User: The target is the bacterial penicillinase repressor, with this sequence: MKRPPLANAELAVMELLWDEDQMTARQIREQLYPNTTKAQHGTVQRLLQRLEDKGYVVRDTSQPVLFFSAAVSRRAYAGSQLEALAAKLTGGSLAPLITHFVEQKKISHEDIEQLRAILDDHREEGGQS

The starting binder is a nanobody, numbered sequentially along its chain: QVQLVESGGGSVQAGGSLRLSCAASGVIDSIDYMGWFRQAPGKQREFVAAIDTDTGDTYYADSVKGRFTITRDNAKNTMYLQMDSLKPEDTAVYYCNAFKFLNRSSYTVYWGQGTQVTVSS

This is the structural model for those sequences.
Amino acid sequence: MKRPPLANAELAVMELLWDEDQMTARQIREQLYPNTTKAQHGTVQRLLQRLEDKGYVVRDTSQPVLFFSAAVSRRAYAGSQLEALAAKLTGGSLAPLITHFVEQKKISHEDIEQLRAILDDHREEGGQS
Amino acid sequence: QVQLVESGGGSVQAGGSLRLSCAASGVIDSIDYMGWFRQAPGKQREFVAAIDTDTGDTYYADSVKGRFTITRDNAKNTMYLQMDSLKPEDTAVYYCNAFKFLNRSSYTVYWGQGTQVTVSS
């Protein structure tokens, strides 16, 4: 796997950056910790550094203040996590993973209908795999 | 209006140290960040370091991490950049700035006039 997975606090930062084009560290802190105490000083700085080290966040140094943005989309992150599990456990196939959720009734009827529609569209389009 | 005055530049041999100062005066209430940028001849101005004036959190360009340290003296409204282990690549005019958000999408930036740093091999 090219990138380590996200800790809960790191994912919270990514959720903000996936919703915004760019944010300063102060803007992120104000959203995550709107009633900030002194115990939370430096927390966002450390989270951003870890996210940059993991390749999830980039900084823009061309502006008068640092802005941060997501380097990996929400969809790309979720897809990479599923691919890593499939490679590790099922030889790279997603089918056994999906079958498990269906057989264990851990996937909603609404999600099943959405997946069926997506698969039908790709089959009709000539199905690049 | 905010005025920024840099000082402490000069010439030094590679491996040496310099300490830059940026004194702020005027209407300095509610400045959100202070920082340093540098510009070498023929190159674009690039970020060096910044400090959040509320939390004291610091940020550095990768090229200077571990060698430069930004600090702020709250009582004197002065920001410092301690530059250690200087390299010829650090040769540039160094500018301090002050950054204030006016609202979510707009801001004001104040710049100093710059101070020359020259590092000879």

Every structure and binding effect discussed here is a computational prediction, not a measurement.

The binder's Asp32, in CDR1, lies against the target's Arg26, forming a salt bridge and a backbone hydrogen bond. Which way does predicted affinity move with Asp32Glu?

Reply: Downward, and the variant cannot be placed reliably on the target. Glutamate keeps the charge, so its extra length may be a poor fit beside Arg26. The starting design remains the incumbent.

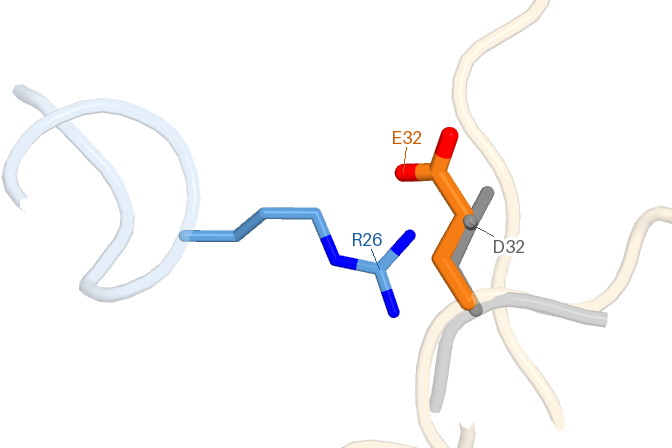
Asp32Glu beside the target's Arg26, with the old side chain gray, the new one orange and target residues blue. Throughout, dashed lines are the polar contacts of just the one model drawn; some don't hold up in repeat predictions, and the text doesn't count them.

User: Asp57, in the binder's CDR2, hydrogen-bonds to the backbone of the target's Gly42 and touches Gln45. Arg104, in CDR3, forms a salt bridge with the target's Glu20. Do Asp57Ser and Arg104Pro together weaken predicted binding?

Reply: Yes, they do, and no dependable binding arrangement emerges. Each removes a charged group that had a partner, but neither can be blamed individually.

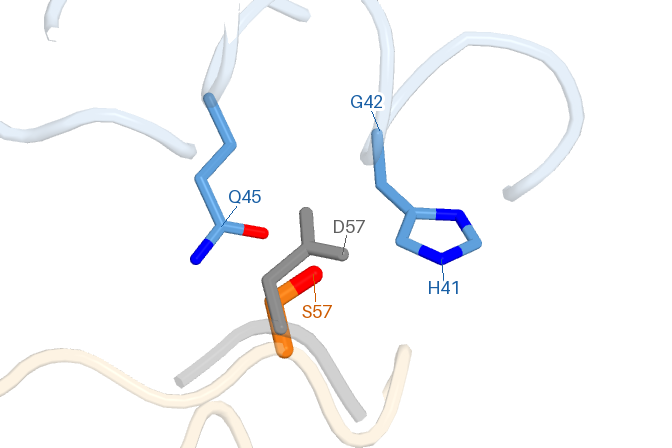
Asp57Ser with the target's His41, Gly42 and Gln45.

User: The binder's Asp52, in CDR2, makes a salt bridge with the target's Arg26. Tell me whether the Asp52Trp variant gains or loses predicted affinity.

Reply: It gains affinity in the model and becomes the incumbent. Trp52 rests against the target's Thr24, Arg26 and Val65. The binder's Tyr33 trades its hydrogen bond to the backbone of Arg26 for one to the backbone of Leu66, while Asp32 keeps only its salt bridge to Arg26. The broad indole ring probably covers enough surface to outweigh the lost polar contacts.

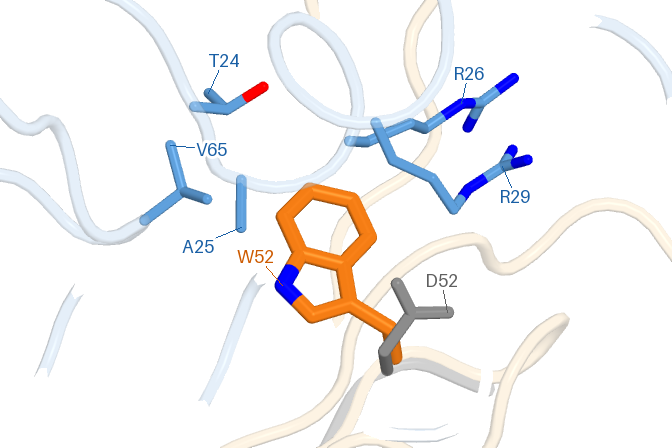
Asp52Trp among the target's Thr24, Ala25, Arg26, Arg29 and Val65.

User: In this incumbent, Asp57 still hydrogen-bonds to the target's Gly42 backbone. Is the binder improved by Asp57Ser alone?

Reply: It appears not; predicted binding worsens sharply, and the binder's position becomes uncertain. Serine is shorter and uncharged, so it may be unable to sustain that bond.

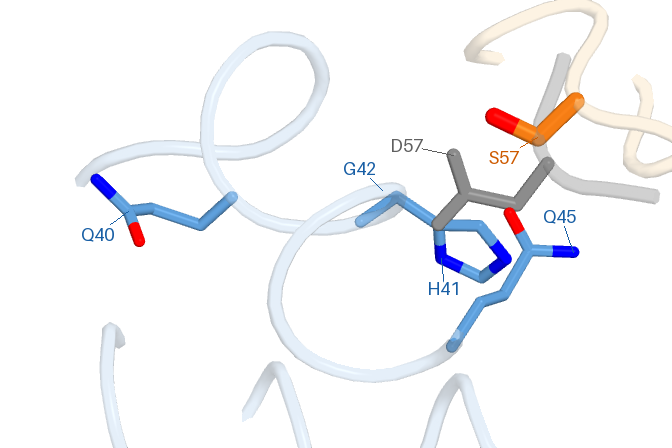
Asp57Ser near the target's Gln40, His41, Gly42 and Gln45.

User: The binder's Tyr33, in CDR1, touches the target's Val65 and bonds to the Leu66 backbone. Thr58, in CDR2, has a backbone hydrogen bond with the target's Gln45. Do Tyr33Pro and Thr58Ser together help or hurt?

Reply: They hurt predicted binding badly, leaving no trustworthy model of the complex. Proline lacks tyrosine's aromatic ring and hydroxyl and constrains the backbone, while serine only drops a methyl group. That makes Tyr33Pro the likelier cause, though this variant cannot separate them.

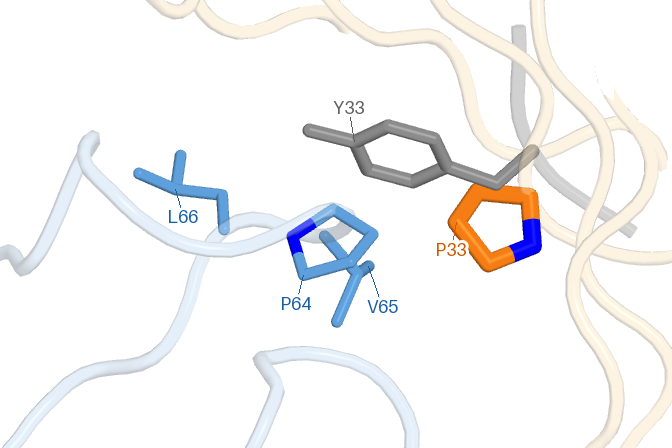
Tyr33Pro beside the target's Pro64, Val65 and Leu66.

User: Tyr59, in the binder's CDR2, nestles against the target's Ala25, Gln45, Leu66 and Phe68. Phe101, in CDR3, only grazes the target's Arg26 and Val65. Does the variant with Tyr59Asp and Phe101Asp lose or gain affinity relative to the incumbent?

Reply: It is predicted to lose a great deal, and its contacts cannot be read with confidence. A short, charged side chain probably suits the largely nonpolar patch around position 59 poorly, but Phe101Asp may contribute too.

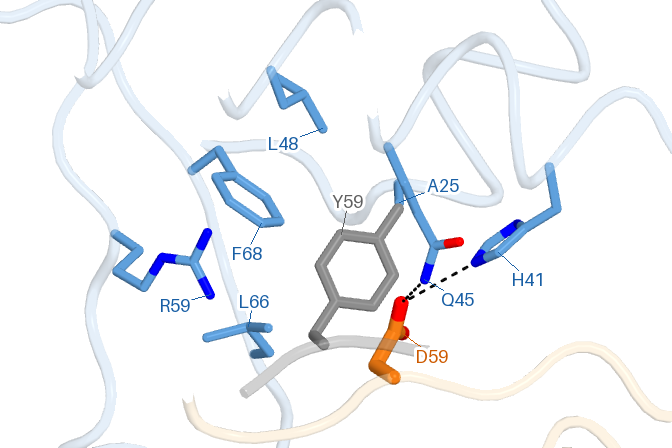
Tyr59Asp with target residues including Ala25, Gln45, Leu48, Leu66 and Phe68.

User: The binder's Asp54, in CDR2, forms a salt bridge with the target's Arg29. In which direction does Asp54Trp move the computed affinity?

Reply: Steeply downward, with no convincing placement on the target. Tryptophan cannot pair with the arginine's charge, and its bulk evidently offers no compensation here.

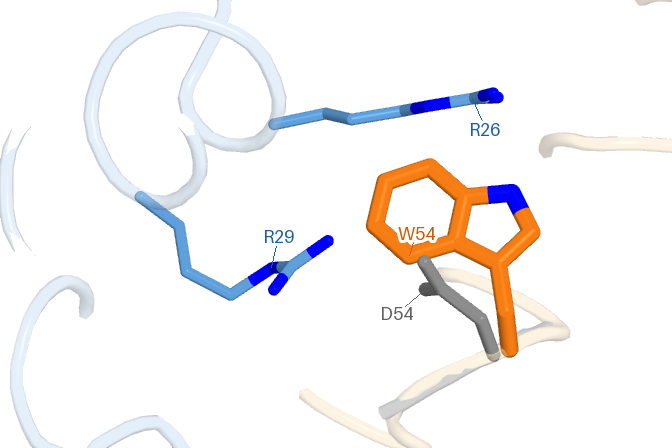
Asp54Trp laid onto the incumbent's pose, beside the target's Arg26 and Arg29.

User: Does Asp57Pro, at the binder residue that bonds to the target's Gly42 backbone, weaken modelled binding?

Reply: Yes, it does. Pro57 touches the target's His41 and Gln45, but the Gly42 bond is gone. The binder's Asp54 and Thr55 lose hold of Arg29 and Tyr59 leaves Ala25, although Phe101 settles against Arg26. Losing the bond and stiffening the backbone may unsettle much of CDR2.

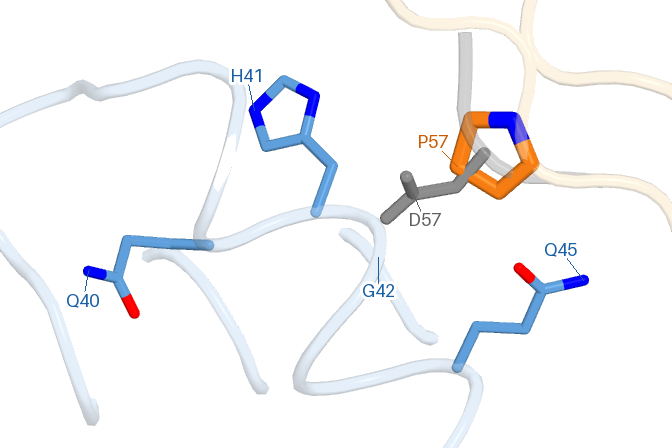
Asp57Pro with the target's Gln40, His41, Gly42 and Gln45.

User: Asp57Asn swaps the carboxylate bonded to the target's Gly42 for an amide. Tell me whether this variant gains or loses predicted affinity.

Reply: It loses heavily in the prediction, and no reliable complex results. Asparagine has nearly the same shape as aspartate, which suggests that the negative charge matters, perhaps as a stronger acceptor for the backbone NH of Gly42.

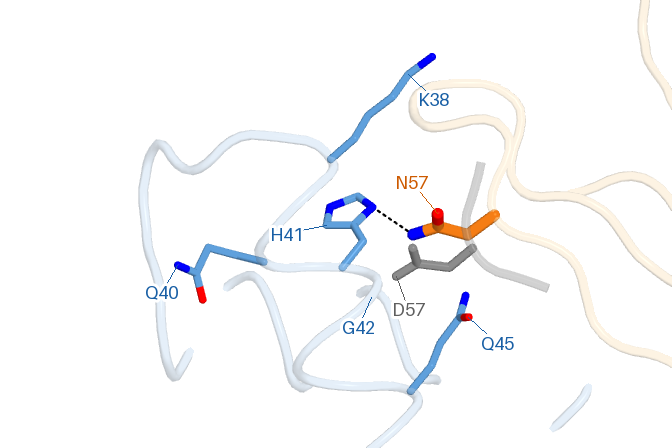
Asp57Asn near the target's Lys38, Gln40, His41, Gly42 and Gln45.

User: The binder's Trp52 lies against the target's Thr24, Arg26 and Val65. Is the incumbent improved by Trp52Ile?

Reply: It appears not; computed binding is far worse, and where the binder sits is unclear. Being hydrophobic does not seem sufficient, since isoleucine lacks the wide, flat face that can span these residues.

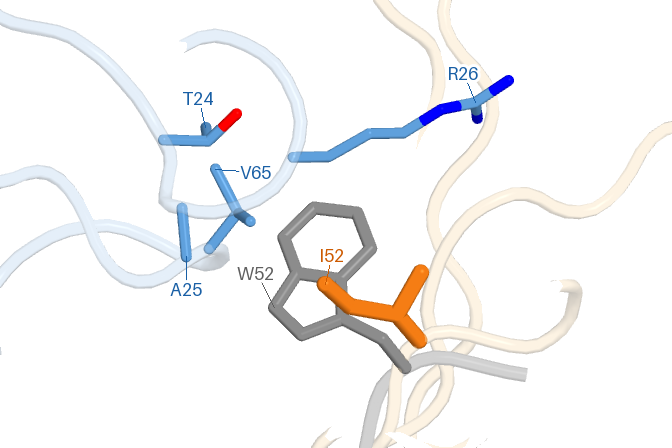
Trp52Ile among the target's Thr24, Ala25, Arg26 and Val65.

User: Does Asp54Ser, at the binder's salt bridge to the target's Arg29, help or hurt?

Reply: It hurts predicted binding greatly, and the model finds no secure fit. A small polar residue fails here as bulky tryptophan does, which points to the missing negative charge more than to size.

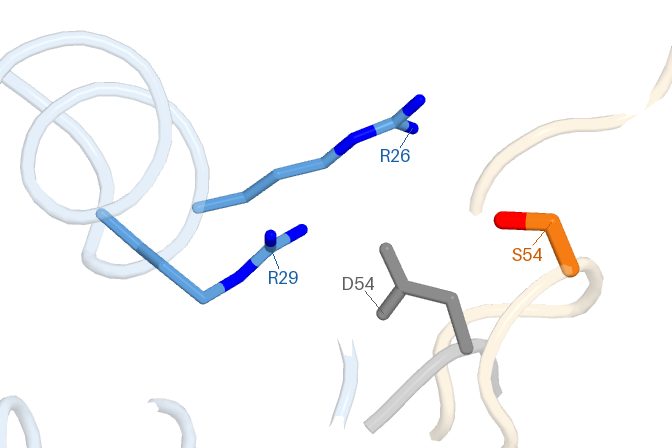
Asp54Ser beside the target's Arg26 and Arg29.

User: Tyr33Asn replaces the binder residue that touches the target's Val65 and bonds to the Leu66 backbone. Does the variant lose or gain affinity against the incumbent?

Reply: It is expected to lose much of its affinity, and its placement is doubtful. Asparagine can hydrogen-bond, but it is probably too short to reach Leu66 and cover Val65. This also fits the loss in the variant carrying Pro33.

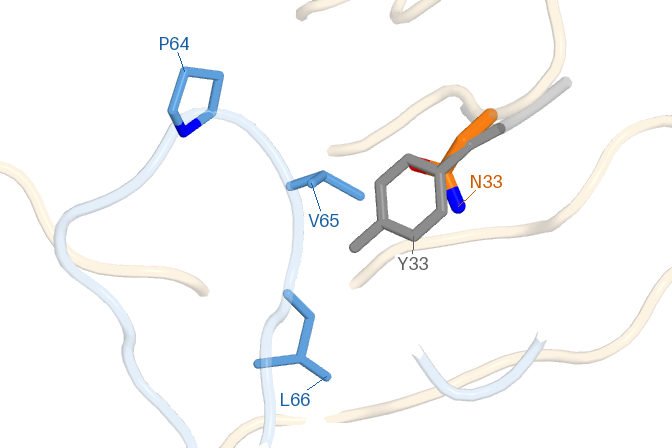
Tyr33Asn with the target's Pro64, Val65 and Leu66.

User: Thr55, in the binder's CDR2, leans on the target's Arg29. Which way does predicted affinity go with Thr55Ile?

Reply: Far downward, with no dependable structure to inspect. The old contact does not explain so large a drop. Possibly the threonine hydroxyl supports the CDR2 turn, or isoleucine is too bulky.

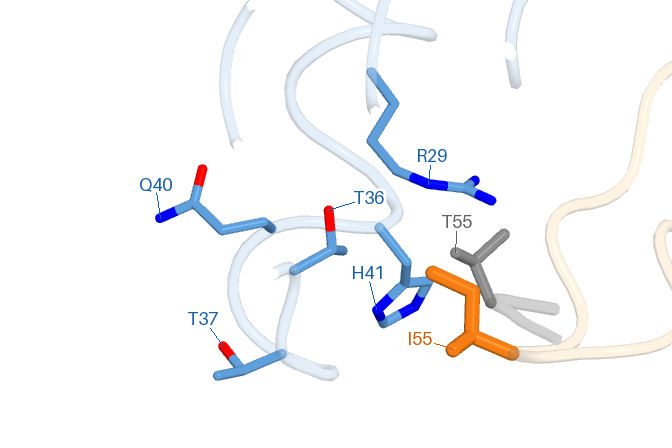
Thr55Ile near the target's Arg29, Thr36, Thr37, Gln40 and His41.

User: Asp57Trp puts a large ring where the binder's aspartate bonds to the target's Gly42 backbone. Does it weaken predicted binding?

Reply: Yes, it does, despite new contacts. Trp57 lies against the target's Gly42 and Gln45 and hydrogen-bonds to Gln45, as the binder's Tyr59 now does too. Trp52 shifts from Val65 to His41, Phe47 leaves Leu66, and Thr55 leaves Arg29. The added surface apparently cannot repay those losses and the Gly42 bond. Like serine, proline and asparagine, tryptophan lacks aspartate's carboxylate.

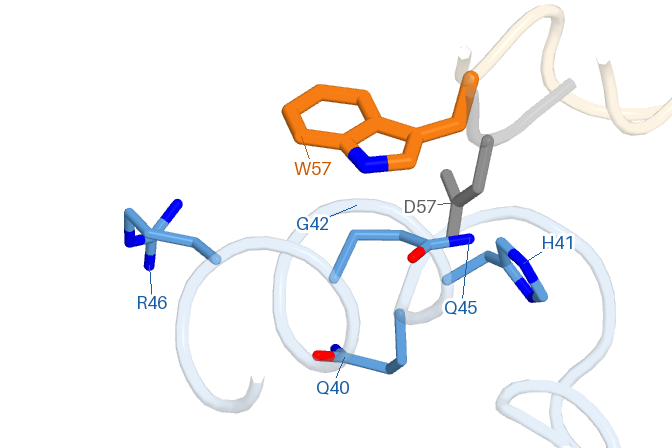
Asp57Trp with the target's Gln40, His41, Gly42, Gln45 and Arg46.

User: The binder's Thr58 has a backbone hydrogen bond with the target's Gln45, and Tyr59 contacts Ala25, Gln45, Leu66 and Phe68. Tell me whether the variant with Thr58Gln and Tyr59Phe gains or loses predicted affinity.

Reply: It gains affinity in the model, and both mutations enter the incumbent. Gln58 preserves the backbone bond, while Phe59 keeps the tyrosine's contacts and also reaches the target's Leu48. Shedding the hydroxyl may let the ring sit better in this nonpolar patch, though neither mutation is tested alone.

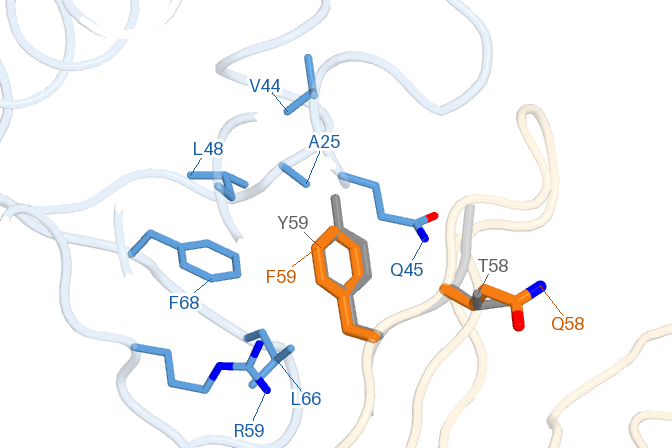
Tyr59Phe and Thr58Gln with target residues including Ala25, Gln45, Leu48, Leu66 and Phe68.

User: Phe99, in the binder's CDR3, rests on the target's Pro64 and Val65. Is the binder improved by Phe99Leu?

Reply: It appears so; predicted binding strengthens, and this variant becomes the incumbent. Leu99 touches the same residues, and the binder's Tyr107 now joins it against both. The smaller side chain probably keeps the hydrophobic contact while making room for the tyrosine.

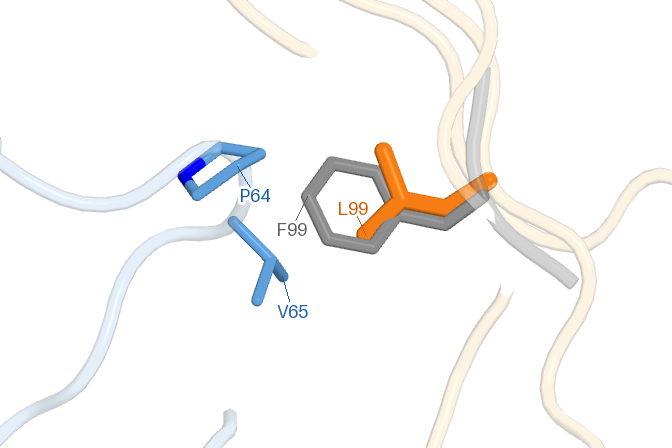
Phe99Leu beside the target's Pro64 and Val65.

User: The binder's Trp52 now contacts the target's Thr24, Ala25, Arg26 and Val65. Does Trp52Asp, which restores the starting residue, help or hurt?

Reply: It hurts predicted binding severely. Asp52 recovers its salt bridge to the target's Arg26, the binder's Asp32 regains its backbone bond there, and Phe37 touches Ser62 and Gln63. However, Tyr33 loses Val65 and Leu66, and Phe59 loses Leu48. Tryptophan therefore seems both to supply contact itself and to keep the other aromatic residues seated.

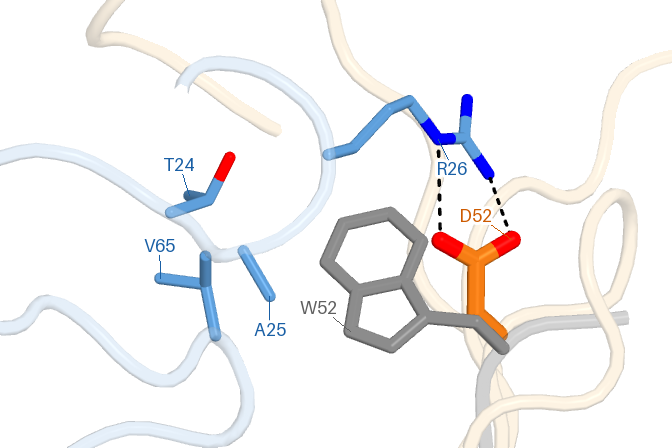
Trp52Asp among the target's Thr24, Ala25, Arg26 and Val65.

User: Which design is best overall, and what does this target want from a binder?

Reply: The best carries Asp52Trp, Thr58Gln, Tyr59Phe and Phe99Leu. Its predicted binding is far better than the starting design's, although the modelled interface is only moderately certain.

Its sequence is: QVQLVESGGGSVQAGGSLRLSCAASGVIDSIDYMGWFRQAPGKQREFVAAIWTDTGDQFYADSVKGRFTITRDNAKNTMYLQMDSLKPEDTAVYYCNALKFLNRSSYTVYWGQGTQVTVSS

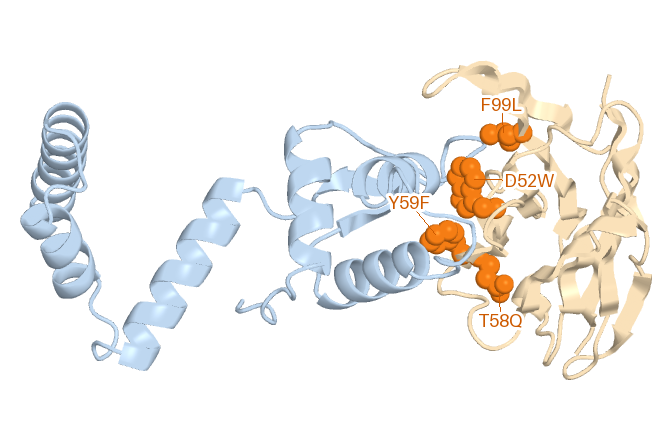
The whole final complex, with the target pale blue, the binder pale orange and the side chains that differ from the start as orange spheres.

The predictions favor an interface built around CDR2, with aromatic rings on the target's nonpolar surfaces. Binder position 52 prefers tryptophan, spanning the target's Thr24, Ala25, Arg26 and Val65. Position 59 suits phenylalanine, tested together with Gln58, against Ala25, Leu48, Leu66 and Phe68. Position 33 prefers tyrosine, which covers Val65 and bonds to the Leu66 backbone. On the target's Pro64 and Val65 loop, leucine at binder position 99 does better than phenylalanine, with Tyr107 alongside.

The predictions also favor keeping the binder's aspartates: Asp32 for the target's Arg26, Asp54 for Arg26 and Arg29 on the same helix, and Asp57 for the Gly42 backbone. They argue against removing the charge at 54 or 57, shrinking the aromatic residues at 33 or 52, lengthening Asp32 to glutamate, or replacing Thr55 with isoleucine.